# Nanobody designs against the plasmid stabilization protein ParE

Target, bacterial ParE: MTAYGLSLAAEDDLRGIWRYTYDTWGAEQADKYFDQIEACCDAVGAGRARYKSFSALPDGVQIHRCERHYIVWLVGERPIIIAILHERMDFVQRLKDRF

Starting nanobody, numbered sequentially along the chain: QVQLQESGGGLVQSGGSLRLSCAASRNIFFFYDIGWYRQAPGNQRELVASIDFFEETNYVDSVKGRFTISRDIAENTVYLQMNSLNPEDTAVYYCKGTRYSGGGYVEYWGKGTQVTVSS

All structures and outcomes here are computed, so each verdict on binding rests on a predicted interface rather than a measurement.

1. Substituting binder Phe54 to Leu, Arg99 to Asn and Ser101 to Ala ranks worse than the starting design, with no reliable pose. Phe54 in CDR2 had rested on target Arg15 and Trp18. In CDR3, Arg99 had formed salt bridges with target Asp35 and Glu38, while Ser101 only grazed Asp35. Losing the charge pairing is a plausible cause, but the effects cannot be separated.

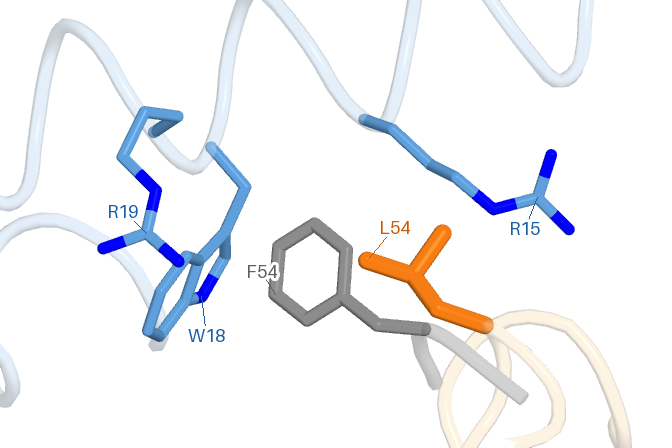
Phe54 to Leu, overlaid on the starting pose, with the old side chain gray, the new one orange and target Arg15, Trp18 and Arg19 blue. Here and below, any dashes link polar atoms that lie close in one sampled model; the discussion ignores those that don't recur across predictions.

2. Tyr105 to Asn in CDR3 gives a predicted loss and leaves the binder's placement uncertain. The tyrosine both packs against target Asp31 and hydrogen-bonds to it. Asparagine can also donate a hydrogen bond, but is probably too short to replace the ring.

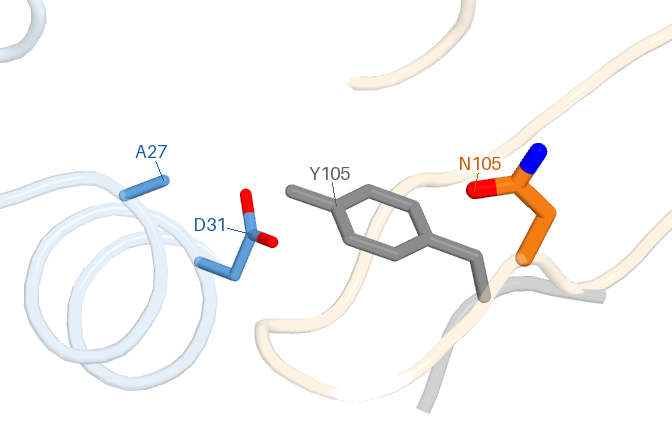
Tyr105 to Asn, with target Ala27 and Asp31.

3. With Tyr32 to Lys in CDR1, the modelled interface improves greatly, and this design becomes the current lead. The tyrosine had no stable contact. The lysine only brushes target Asp31, though its positive charge may suit that acidic neighbour. Binder Phe29 also gains packing on target Phe34, and binder Phe30 on target Ile37, suggesting that the loop settles more snugly.

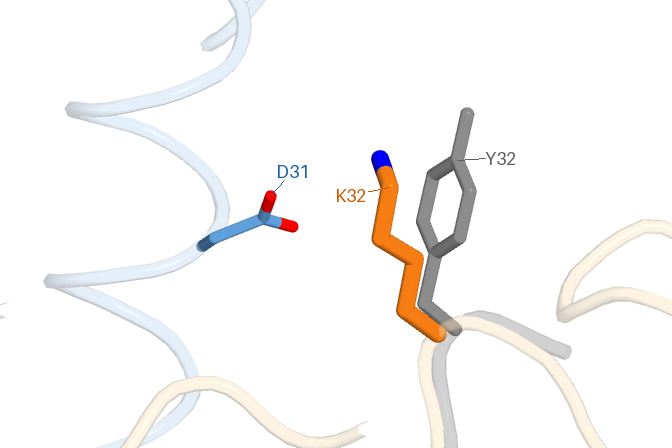
Tyr32 to Lys, with target Asp31.

4. Phe54 to Met brings a predicted gain and is carried forward. In the lead, the phenylalanine lies against target Trp18, whereas methionine lies against target Arg15. A flexible chain may fit the arginine's long aliphatic stem better, although this exchange of contacts does not clearly explain the gain.

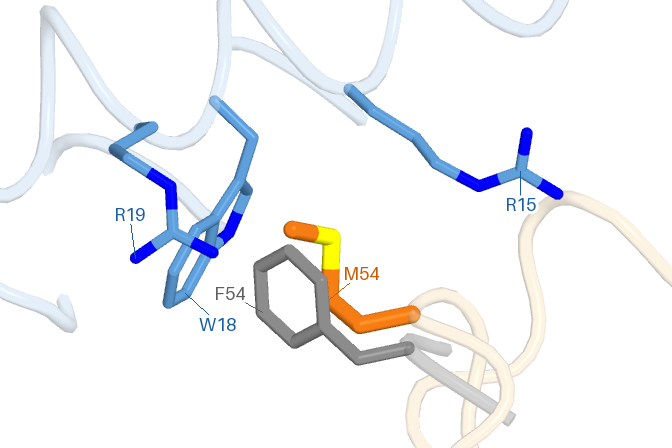
Phe54 to Met, with target Arg15, Trp18 and Arg19.

5. Combining Asn27 to Tyr, Tyr100 to Asn and Tyr105 to Val ranks far worse than the current lead. In CDR1, Tyr27 extends the asparagine's contact with target Tyr4 to Thr2, Gly5 and Leu6, and hydrogen-bonds to the Leu6 backbone. In CDR3, Asn100 gives up target Glu28 and Lys32, keeping only Asp31, and Val105 loses steady contact. The CDR3 losses probably outweigh anything gained in CDR1.

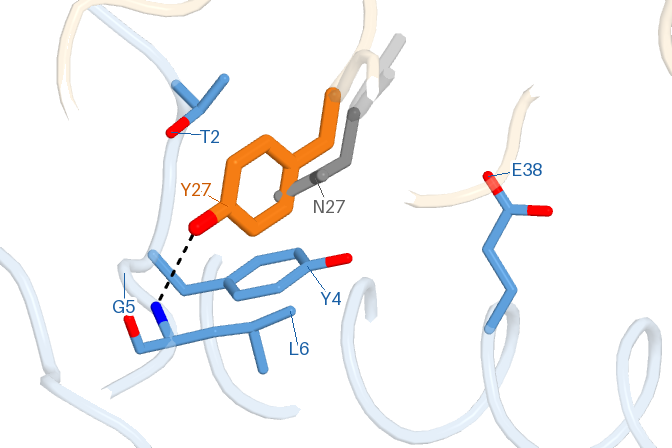
Asn27 to Tyr, with target Thr2, Tyr4, Gly5, Leu6 and Glu38.

6. The modelled interface deteriorates with Tyr100 to Phe. The tyrosine hydrogen-bonds to target Glu28 and packs on Glu28, Asp31 and Lys32. Without the hydroxyl, the ring lies on target Trp18, Asp31 and Phe34 instead, and binder Phe30 picks up target Cys41. The extra hydrophobic contact apparently cannot replace the polar anchor.

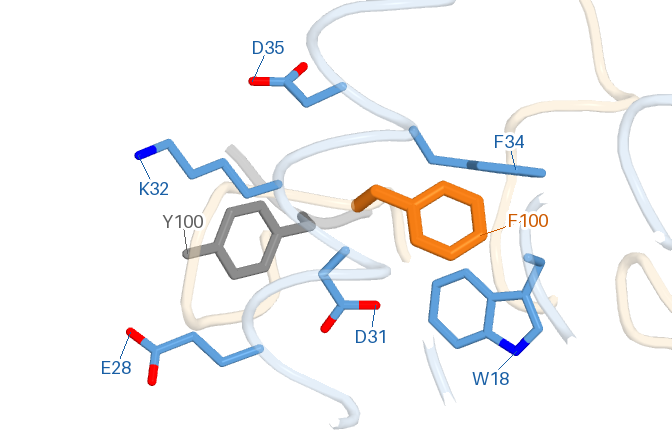
Tyr100 to Phe, with target Trp18, Glu28, Asp31, Lys32, Phe34 and Asp35.

7. Binder Lys32 to Asn together with Tyr105 to Lys produces a large predicted loss, and no dependable pose emerges. In the current lead, both original residues hold target Asp31, the lysine through a salt bridge and the tyrosine through packing and a hydrogen bond. Moving the positive charge to position 105 evidently does not make up for changing both.

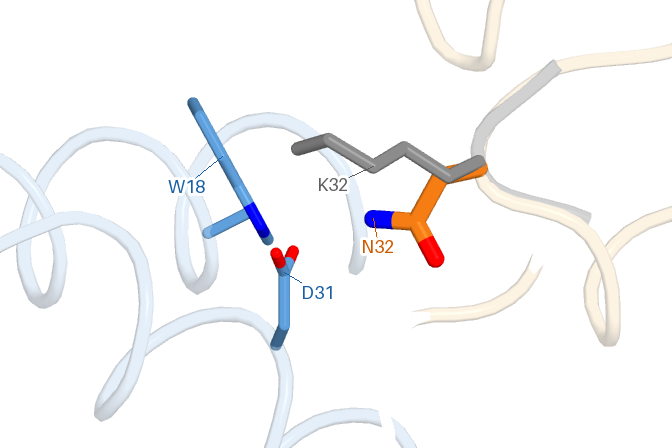
Lys32 to Asn, overlaid on the lead's pose, with target Trp18 and Asp31.

8. Phe53 to Ile in CDR2 leaves the ranking essentially unchanged and is not kept. Isoleucine still packs on target Trp18 and Phe34. The backbone hydrogen bond to target Arg15 disappears, while binder Met54 gains contact with Trp18. A branched hydrophobic side chain seems to serve about as well as phenylalanine here.

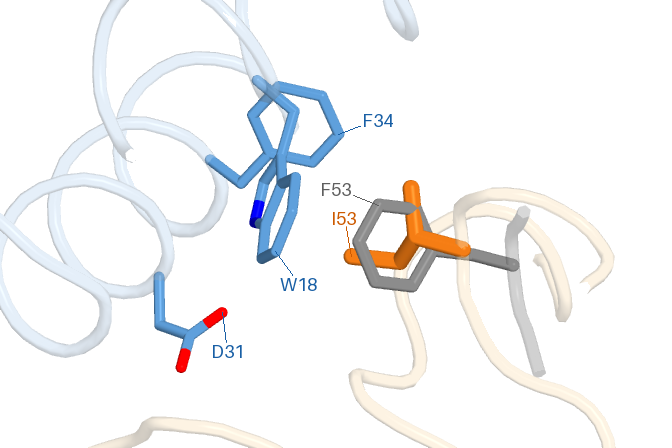
Phe53 to Ile, with target Trp18, Asp31 and Phe34.

9. Phe29 to Asp ranks far worse. This CDR1 ring spans target Leu6, Glu11, Leu14, Arg15 and Phe34. Aspartate reaches only Leu6 and Glu11, and its charge probably repels the glutamate. The disruption spreads to CDR2, where Phe53 loses its backbone hydrogen bond and Glu55 its salt bridge, both with target Arg15.

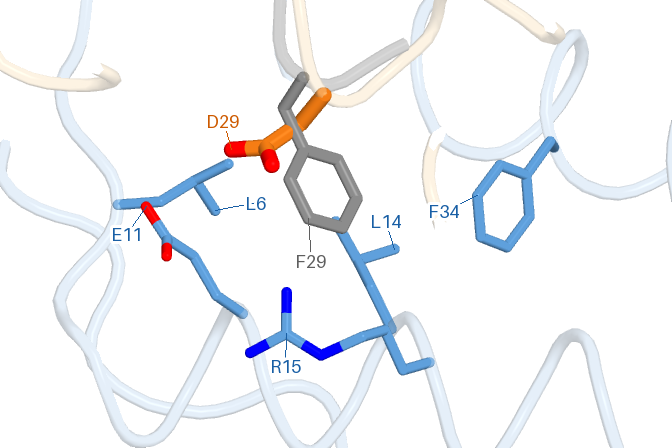
Phe29 to Asp, with target Leu6, Glu11, Leu14, Arg15 and Phe34.

10. A large predicted loss follows Phe30 to Tyr in CDR1. The ring stays on target Leu14, Phe34 and Glu38 and gains a hydrogen bond to Tyr4, but leaves Ile37. Binder Asn27 also loses target Tyr4, and binder Tyr100 its hydrogen bond to Glu28. This largely hydrophobic site seems unable to take a hydroxyl without shifting the binder.

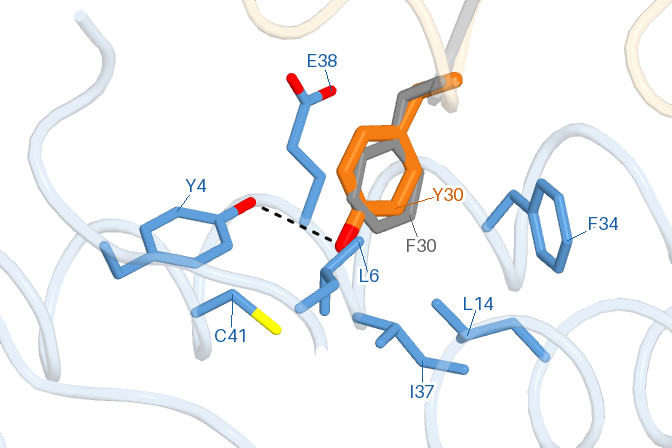
Phe30 to Tyr, with target Tyr4, Leu6, Leu14, Phe34, Ile37, Glu38 and Cys41.

11. Phe53 to Tyr with Gly104 to Lys ranks better, and both enter the current lead. Tyr53 keeps the packing on target Trp18 and Phe34 and the backbone hydrogen bond to Arg15, and adds a hydrogen bond to Asp31. Binder Met54 also gains Trp18. Position 104 in CDR3 has no steady contact before or after. The new hydroxyl offers a plausible explanation, but this design does not isolate it.

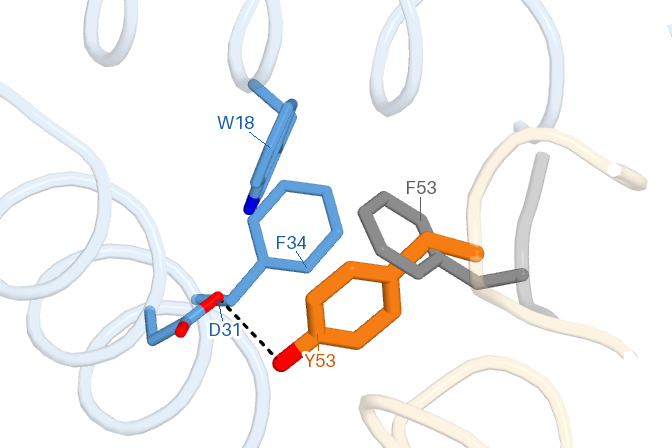
Phe53 to Tyr, with target Trp18, Asp31 and Phe34.

12. Arg26 to Met in CDR1 makes no appreciable predicted difference, so the lead stands. Salt bridges to target Glu38 and Asp42 give way to glancing contact with Thr2 and Glu38. Binder Phe30 meanwhile gains target Cys41, and binder Arg99 pairs with Asp35, which may offset the lost bridges.

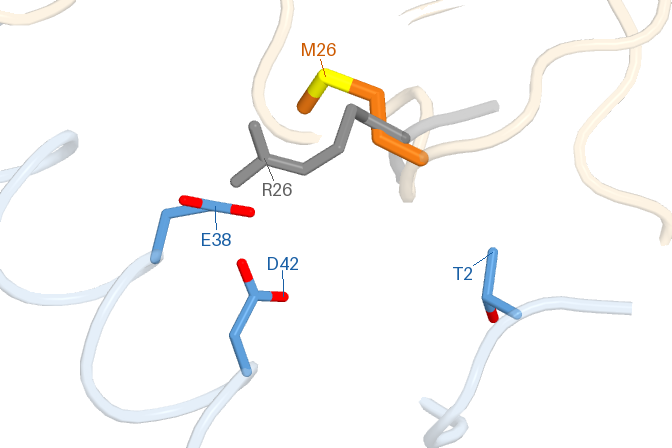
Arg26 to Met, with target Thr2, Glu38 and Asp42.

13. With Phe29 to Trp and Tyr105 to Lys, the modelled interface deteriorates sharply and the pose becomes unreliable. One substitution enlarges the ring lying between target Leu6, Leu14 and Phe34, and the other removes the ring on target Asp31. Either could contribute, though Lys105 is shared with design 7, which also lacks a convincing pose.

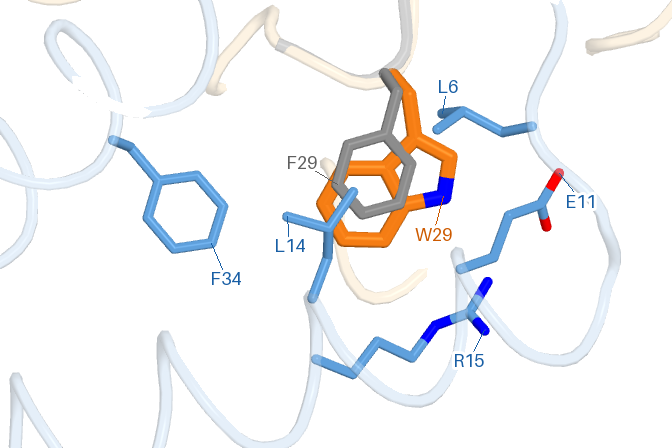
Phe29 to Trp, with target Leu6, Glu11, Leu14, Arg15 and Phe34.

14. Tyr105 to Asp yields a predicted loss. Packing and a hydrogen bond to target Asp31 are replaced by two negative charges close together, which probably repel. Binder Tyr100 also comes away from target Glu28, and a new hydrogen bond from binder Tyr53 to target Trp18 does not compensate.

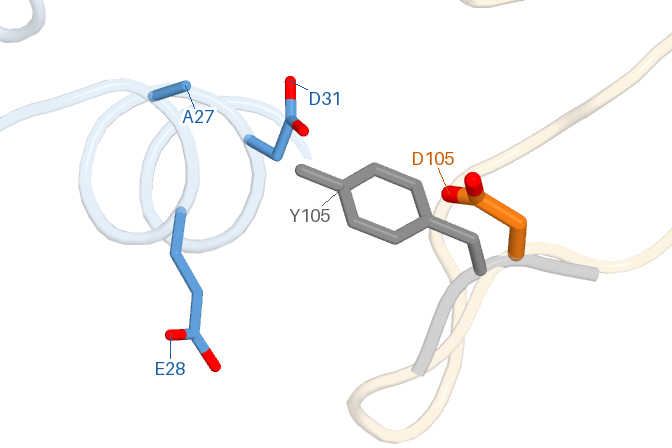
Tyr105 to Asp, with target Ala27, Glu28 and Asp31.

15. Tyr53 to Gln ranks worse than the current lead. Glutamine still lies against target Trp18 and Phe34, but the hydrogen bond to Asp31 and the backbone bond to Arg15 are gone. Tyrosine appears to suit this spot because it combines a hydrophobic face with a polar tip that reaches the aspartate.

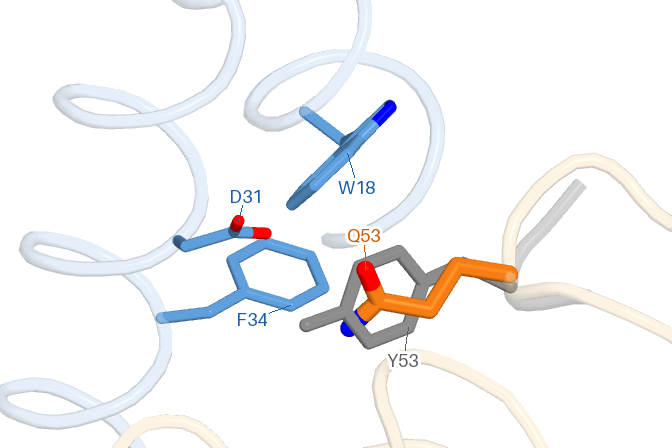
Tyr53 to Gln, with target Trp18, Asp31 and Phe34.

16. The modelled interface improves with Asp52 to Asn, Glu55 to Arg and Arg99 to Lys, and all are carried forward. In CDR2, position 52 has no stable contact either way. Position 55 trades its salt bridge with target Arg15 for one with Asp12, and packs on Arg15 despite their like charges. Lys99 preserves the bridge to target Glu38, and binder Phe30 gains Cys41. A more positive binder may suit this acidic surface, but no single substitution can be credited.

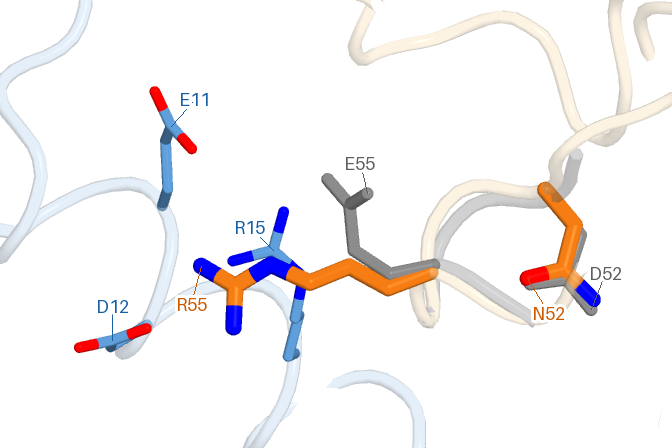
Glu55 to Arg and Asp52 to Asn, with target Glu11, Asp12 and Arg15.

17. Glu56 to Trp plus Tyr105 to His results in a predicted loss. Glu56 in CDR2 only skims target Arg19, and tryptophan finds no steady partner. His105 retains the hydrogen bond to target Asp31 but not the packing. This fits a need for tyrosine's larger ring, although Trp56 may share the blame.

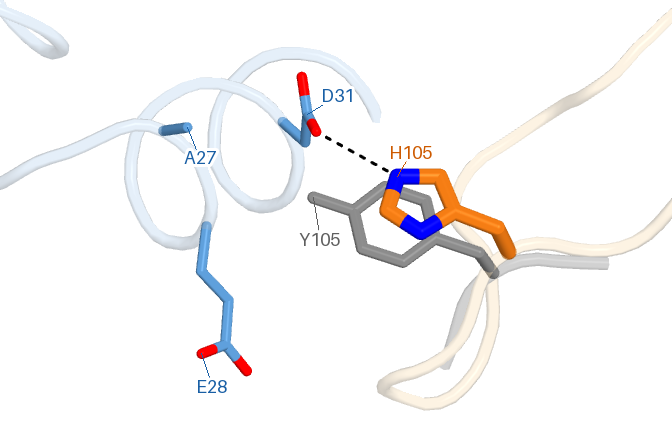
Tyr105 to His, with target Ala27, Glu28 and Asp31.

18. On its own, Phe29 to Trp ranks worse. Tryptophan keeps the phenylalanine's target partners and adds a hydrogen bond to Glu11, while binder Asn27 gains target Thr2. However, binder Phe30 loses target Phe34, and framework Ile73 loses target Glu11. The bulkier ring probably pushes neighbouring binder residues out of place.

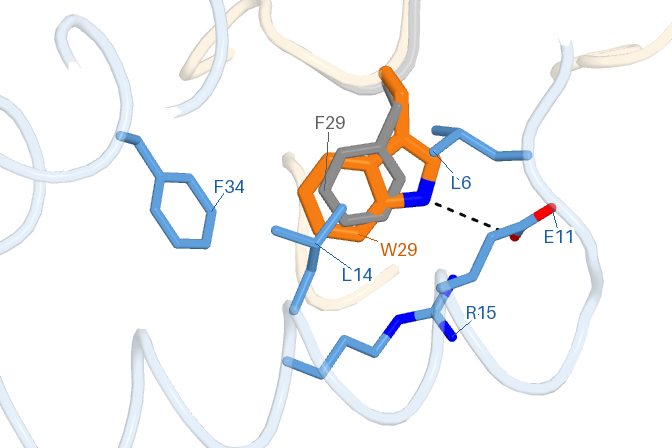
Phe29 to Trp, with target Leu6, Glu11, Leu14, Arg15 and Phe34.

19. Phe29 to Tyr, Phe30 to Leu and Arg55 to Ser together rank far worse, with no trustworthy pose. The substitutions alter both rings that cover target Leu14 and Phe34, and remove the charge that pairs with target Asp12. Their separate costs are unknown.

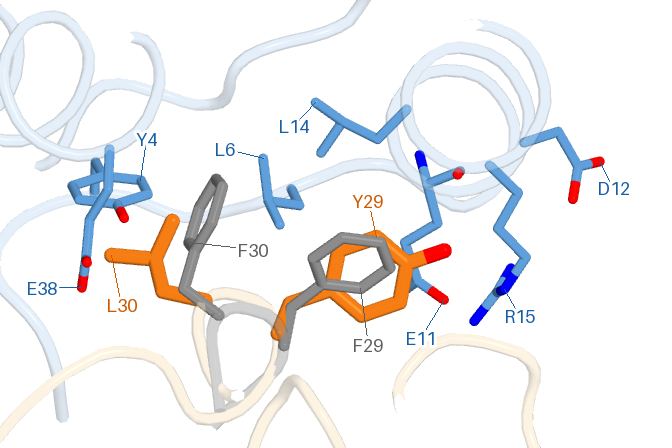
Phe30 to Leu and Phe29 to Tyr, overlaid on the lead's pose, with target Tyr4, Leu6, Glu11, Asp12, Leu14, Arg15 and Glu38.

Design 16 is the best overall, ranking far better than the start with a confidently predicted interface. It carries Tyr32 to Lys, Asp52 to Asn, Phe53 to Tyr, Phe54 to Met, Glu55 to Arg, Arg99 to Lys and Gly104 to Lys.

Final nanobody: QVQLQESGGGLVQSGGSLRLSCAASRNIFFFKDIGWYRQAPGNQRELVASINYMRETNYVDSVKGRFTISRDIAENTVYLQMNSLNPEDTAVYYCKGTKYSGGKYVEYWGKGTQVTVSS

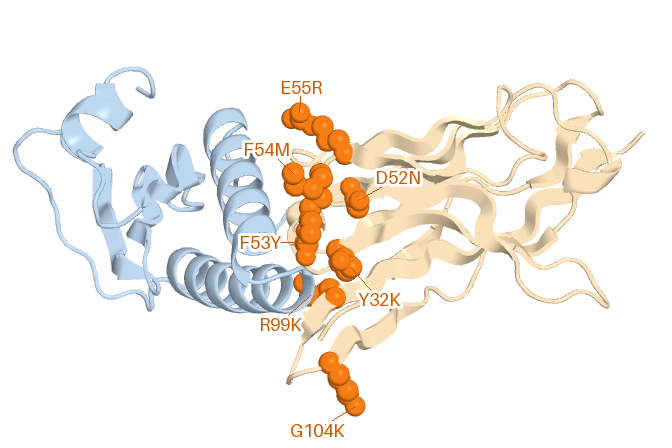
The final complex, with the target pale blue, the binder pale orange and side chains that differ from the start as orange spheres.

Against ParE, the predictions favor a hydrophobic core with tyrosines and positive charges around it. Binder positions 29 and 30 do best as phenylalanines, covering target Leu6, Leu14, Phe34 and Ile37. Beside them, the best design places Tyr53 on target Trp18 and Phe34, and flexible Met54 along Arg15, Trp18 and Arg19.

Target Asp31 gathers binder Lys32, Tyr53, Tyr100 and Tyr105, with Tyr100 also hydrogen-bonding to target Glu28. Binder Arg55 and Lys99 meet target Asp12 and Glu38, though their individual value is untested, and Arg26 appears replaceable. The predictions argue against extra bulk or negative charge at binder position 29, a hydroxyl at 30, glutamine at 53, removing the hydroxyl at 100, and replacing Tyr105.